Engineer: The target is human Nucleoredoxin-like protein 2 (NXNL2): MVDILGERHLVTCKGATVEAEAALQNKVVALYFAAARCAPSRDFTPLLCDFYTALVAEARRPAPFEVVFVSADGSSQEMLDFMRELHGAWLALPFHDPYRHELRKRYNVTAIPKLVIVKQNGEVITNKGRKQIRERGLACFQDWVEAADIFQNFSV

The starting antibody Fv, numbered sequentially along each chain, is: VH: QVQLVQSGAEVKKPGSSVKVSCKASGGTFSSYAIHWVRQAPGQGLEWMGEIIPIFGTADYNQRFKGRVTITADESTSTAYMELSSLRSEDTAVYYCARDSEYYDYAFDIWGQGTLVTVSS VL: DIVMTQTPLSLSVTPGQPASISCRSSQSLLYSDGETYLHWYLQKPGQSPQLLIYEVSNRFSGVPDRFSGSGSGTDFTLKISRVEAEDVGVYYCMQSIELPYTFGQGTKLEIK

Analyst: All structures and binding outcomes here are computed predictions, not measurements.

Engineer: Do heavy Glu50Val, light Ile97Thr and light Leu99Trp send binding up, down or leave it flat?

Analyst: Flat, as predicted. Neither this design nor the start docks convincingly, so the start remains the current lead.

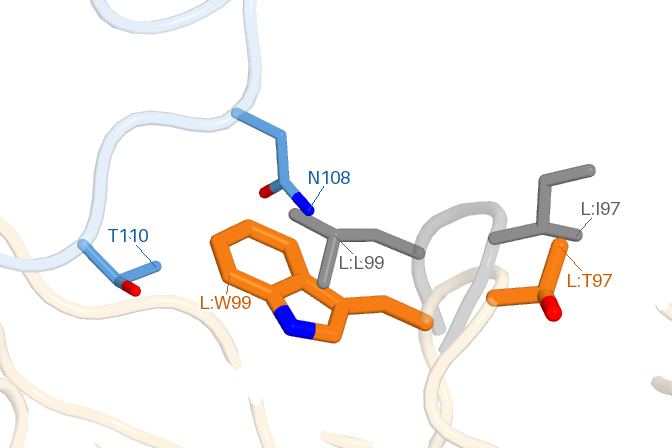
Light Leu99Trp and Ile97Thr, with old side chains gray, new ones orange, and target Asn108 and Thr110 blue. Here and below, any dashes link polar atoms that lie close in one sampled model; the text counts only contacts that most of the models share.

Engineer: Would light Asp33Asn make a stronger or weaker binder?

Analyst: Neither; the prediction is equally poor. Removing this CDR-L1 charge yields no reliable placement, and the mutation is dropped.

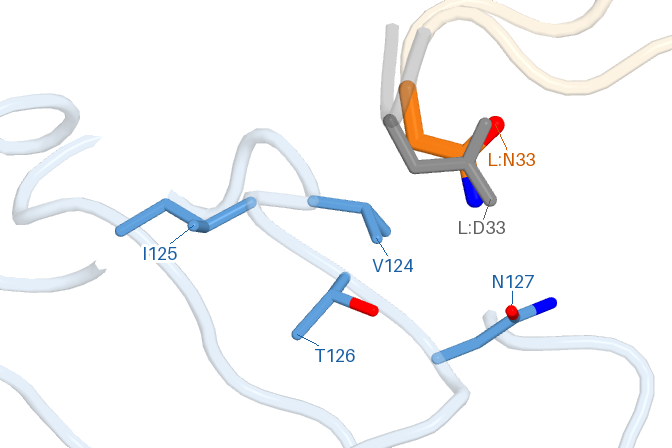
Light Asp33Asn with target Val124, Ile125, Thr126 and Asn127.

Engineer: Does light Leu99His retain, exceed or fall short of the current lead's binding?

Analyst: It retains the same poor predicted binding. With histidine in CDR-L3 there is still no dependable interface to interpret, so the start stays.

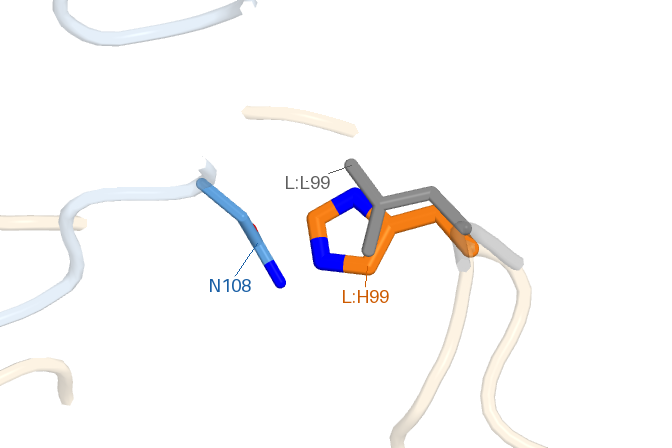
Light Leu99His with target Asn108.

Engineer: Is the heavy Tyr105Trp design a better binder?

Analyst: Yes, it is predicted to be far better and becomes the current lead. A well-defined complex appears, in which this CDR-H3 tryptophan hydrogen-bonds to the backbone of target Asn108 and rests against target Asn108 and Thr110. Its broader ring probably fits this loop better than tyrosine does.

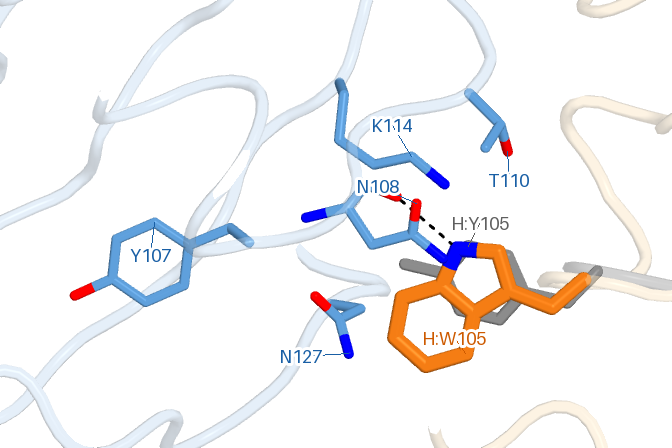
Heavy Tyr105Trp with target Tyr107, Asn108, Thr110, Lys114 and Asn127.

Engineer: Which way does affinity shift with heavy Ser31Val, Tyr102Asp and Trp105Gln, plus light Ser32Arg and Glu55Trp?

Analyst: Sharply downward in the prediction, so none is kept. The antibody has no clear placement any more. The mutations remove the heavy Trp105 ring and light Glu55's salt bridge to target Lys128. They also enlarge heavy Ser31 and light Ser32, which hydrogen-bond to the backbones of target Ile112 and Val124, respectively. No single mutation can be blamed.

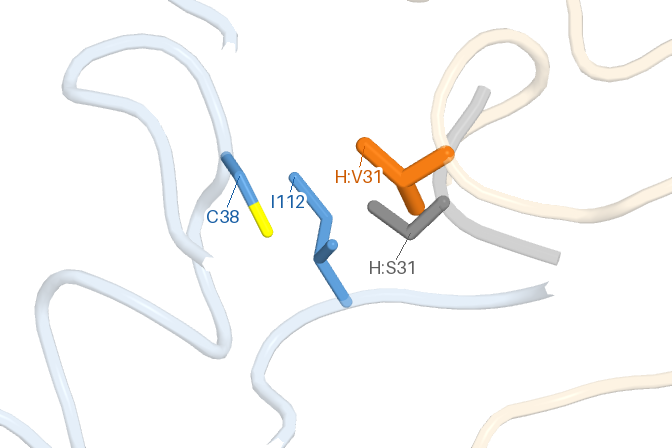
Heavy Ser31Val with target Cys38 and Ile112.

Engineer: With heavy Trp105 present, does adding heavy Glu50Val, light Ile97Thr and light Leu99Trp outperform the current lead?

Analyst: No, it is predicted to underperform and is set aside. Heavy Glu50 in CDR-H2 grazes target Asn108 and Thr110, whereas valine makes no lasting contact. Light Trp99 only brushes those residues, and light position 97 stays uninvolved. The heavy chain gains contact with target Pro40 and Val109 but loses target Ala111, while CDR-L1 loses packing against target Glu123 and Val124. That redistribution may explain the decline.

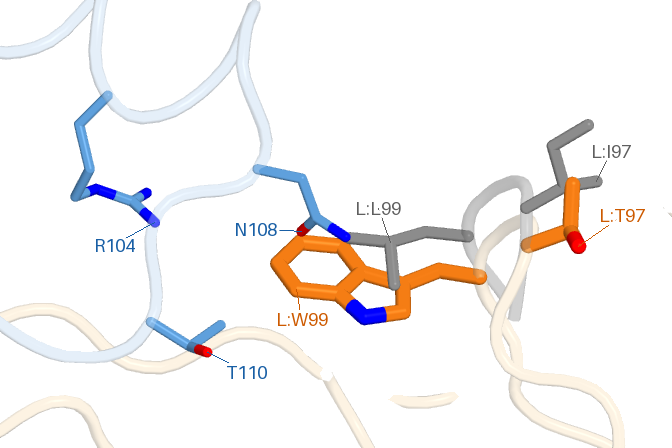
Light Leu99Trp and Ile97Thr with target Arg104, Asn108 and Thr110.

Engineer: Up, down or flat for heavy Glu50His, Phe55Gln and Glu101Trp with light Ser32Lys?

Analyst: Predicted binding goes far down, with no credible docking, so the current lead stays. Its heavy Phe55 in CDR-H2 nestles against target Ala72, Arg104 and Ile112, and its heavy Glu101 pairs with target Arg130. Losing the ring or the charge could matter, but their effects are not separated from the other mutations.

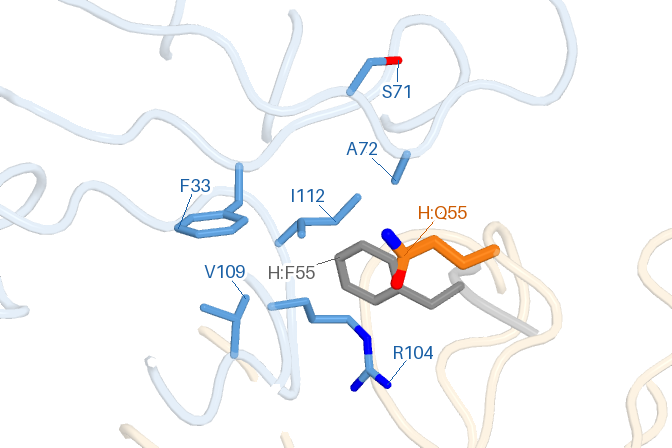
Heavy Phe55Gln with target Phe33, Ala72, Arg104 and Ile112.

Engineer: Stronger or weaker with heavy Asp104Glu, light Ile97Thr and light Leu99Trp?

Analyst: Weaker, by prediction, and not carried forward. Heavy Asp104 in CDR-H3 forms salt bridges with target Lys114 and Lys128, while glutamate keeps only the former, suggesting that length matters as well as charge. Light Ser32 also lets go of target Glu123 and Val124. New interactions, including a hydrogen bond from light Trp99 to target Asn108, apparently fail to compensate.

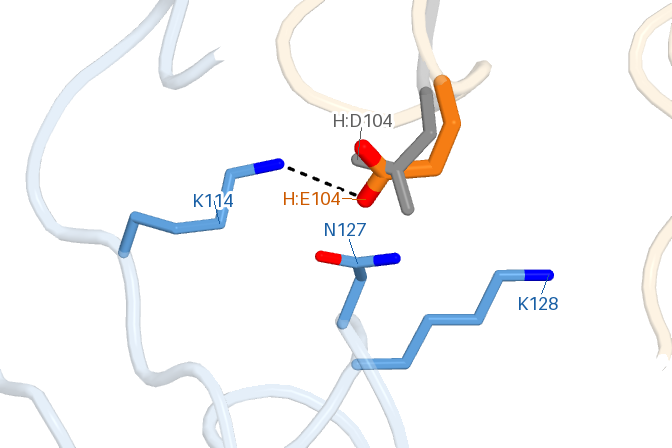
Heavy Asp104Glu with target Lys114, Asn127 and Lys128.

Engineer: Take heavy Gly27Tyr, Tyr102Glu and Tyr103Gly with light Ile97Thr and Leu99Trp. Does that retain, exceed or fall short of the current lead's binding?

Analyst: It is predicted to exceed it, and this design becomes the current lead. Light Trp99 lies against target Asn108, which leucine only skims. The other new residues make no persistent contact. Elsewhere, heavy Thr28 reaches target Cys38 and Pro40 and heavy Ile54 reaches target Cys38, while CDR-L1 loses some contacts. The same light mutations also occur in poorer designs, so the heavy ones may help by reshaping their loops, but the contacts do not settle this.

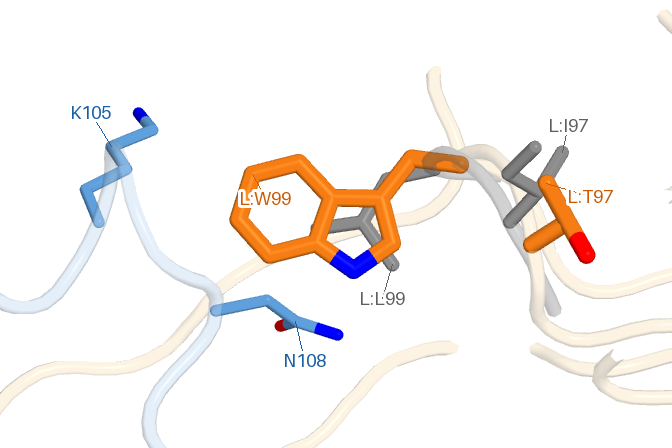
Light Leu99Trp and Ile97Thr with target Lys105 and Asn108.

Engineer: Do heavy Ser31Thr, heavy Thr57Glu and light Glu98Gln give a better binder?

Analyst: No, predicted binding is on par, and the current lead stands. Heavy Thr31 keeps the backbone hydrogen bond to target Ile112 and adds contact with target Cys38. Heavy Glu57 hydrogen-bonds to target His101 and forms a salt bridge with target Arg104, which threonine hardly reaches. Light position 98 stays uninvolved. Losses elsewhere, including heavy Thr28's contacts with target Cys38 and Pro40, may offset the gains.

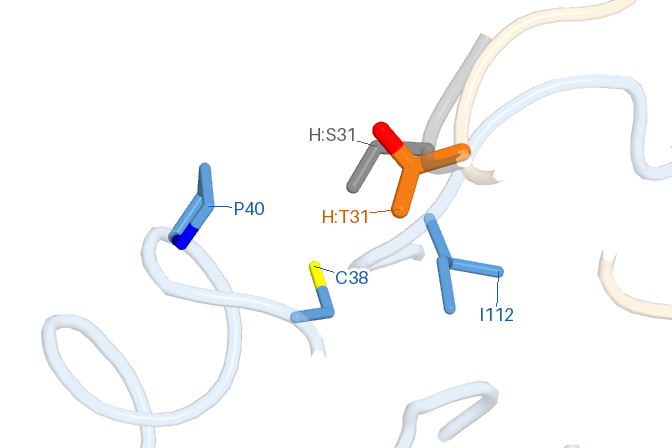
Heavy Ser31Thr with target Cys38, Pro40 and Ile112.

Engineer: In which direction do heavy Ser31Leu, Phe55Tyr, Asp59Gln and Trp105His move affinity?

Analyst: Downward; affinity is expected to drop steeply, so they are discarded. No trustworthy complex remains. Histidine offers the target's Asn108 loop a smaller ring than tryptophan, and glutamine cannot reproduce heavy Asp59's salt bridge to target Arg104. The other mutations might crowd target Ile112. Any of these could contribute.

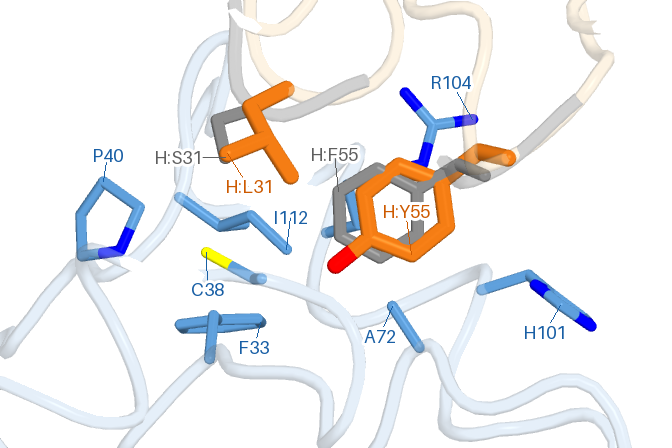
Heavy Ser31Leu and Phe55Tyr with target Cys38, Ala72, Arg104 and Ile112.

Engineer: Does a design with heavy Thr28Asp, Phe55Trp and Thr57Glu, plus light Thr97Tyr and Glu98Gln, outperform the current lead?

Analyst: Yes, it is predicted to outperform it and takes its place. Heavy Asp28 in CDR-H1 trades contact with target Cys38 for a hydrogen bond to the backbone of target Ala39. Heavy Trp55 gives up target Ile112 but keeps target Ala72 and Arg104 and spreads onto target Phe33, Arg100 and His101. Heavy Glu57 again engages target His101 and Arg104, while the light mutations make no stable contact. Since heavy Thr57Glu and light Glu98Gln also appear in a neutral design, heavy Trp55 and Asp28 are plausible contributors, though neither is isolated.

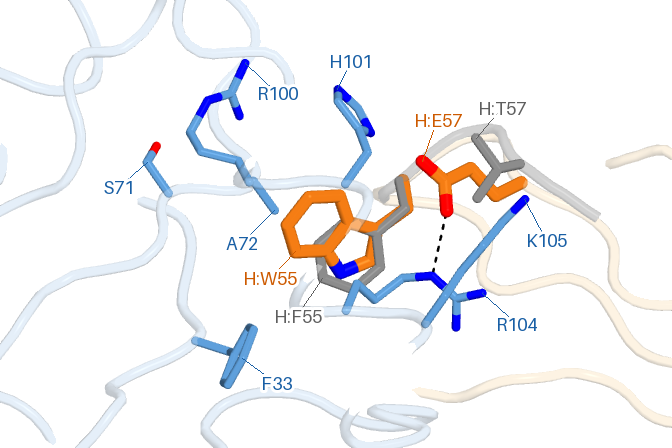
Heavy Phe55Trp and Thr57Glu with target Phe33, Ala72, Arg100, His101 and Arg104.

Engineer: Is binding up, down or flat with heavy Ser30Phe, heavy Asp104Trp and light Asp33Leu?

Analyst: Down, in the prediction, so the current lead holds. Heavy Trp104 forfeits the salt bridges to target Lys114 and Lys128, and light Leu33 loses aspartate's hydrogen bond to target Asn127 and its contact with target Val124. Heavy Phe30 now leans on target Arg37 and heavy Glu102 pairs with target Arg130, but hydrophobic residues seem poor substitutes for those aspartates.

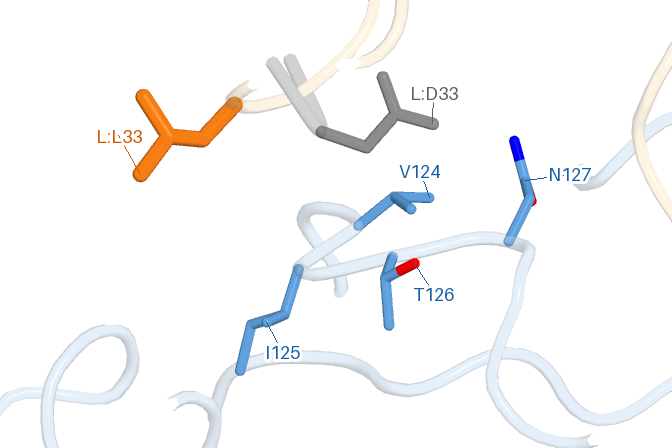
Light Asp33Leu with target Val124, Ile125, Thr126 and Asn127.

Engineer: Would heavy Ala33Tyr make it stronger or weaker?

Analyst: Much weaker, as modelled, with no convincing placement, so alanine stays. This CDR-H1 residue sits against target Thr110, their backbones hydrogen-bonded. Tyrosine is probably too bulky for such a close approach.

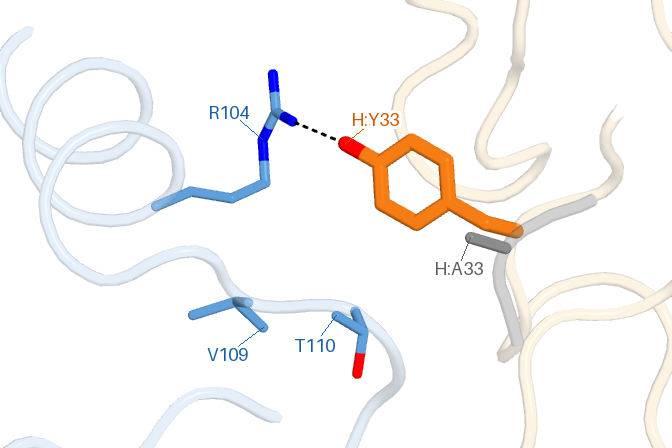
Heavy Ala33Tyr with target Arg104, Val109 and Thr110.

Engineer: Which design is best overall?

Analyst: The one carrying heavy Gly27Tyr, Thr28Asp, Phe55Trp, Thr57Glu, Tyr102Glu, Tyr103Gly and Tyr105Trp, with light Ile97Tyr, Glu98Gln and Leu99Trp. It is predicted to bind far better than the start.

Its sequence is: VH: QVQLVQSGAEVKKPGSSVKVSCKASGYDFSSYAIHWVRQAPGQGLEWMGEIIPIWGEADYNQRFKGRVTITADESTSTAYMELSSLRSEDTAVYYCARDSEEGDWAFDIWGQGTLVTVSS VL: DIVMTQTPLSLSVTPGQPASISCRSSQSLLYSDGETYLHWYLQKPGQSPQLLIYEVSNRFSGVPDRFSGSGSGTDFTLKISRVEAEDVGVYYCMQSYQWPYTFGQGTKLEIK

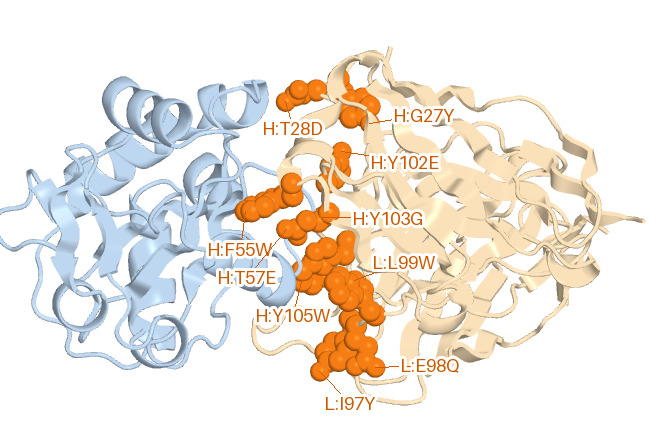
The final complex, with the target pale blue, the binder pale orange and side chains that differ from the start as orange spheres.

Engineer: What does this target want from a binder?

Analyst: The predictions most clearly favor tryptophan at heavy 105 and a small residue at heavy 33, both against the target loop bearing Asn108 and Thr110. Single mutations support each. Nearby, serine or threonine at heavy 31 preserves backbone pairing with target Ile112.

With less certainty, the combined mutations favor a large aromatic at heavy 55 and acids facing the target's basic residues: heavy Asp104 for target Lys114 and Lys128, light Glu55 for target Lys128, and heavy Glu57 and Asp59 for target Arg104. Heavy Asp28 and light Asp33 add hydrogen bonds to target Ala39 and Asn127, respectively. The predictions discourage bulk at heavy 33, shrinking heavy Trp105, lengthening heavy Asp104, and replacing interface acids with hydrophobic side chains.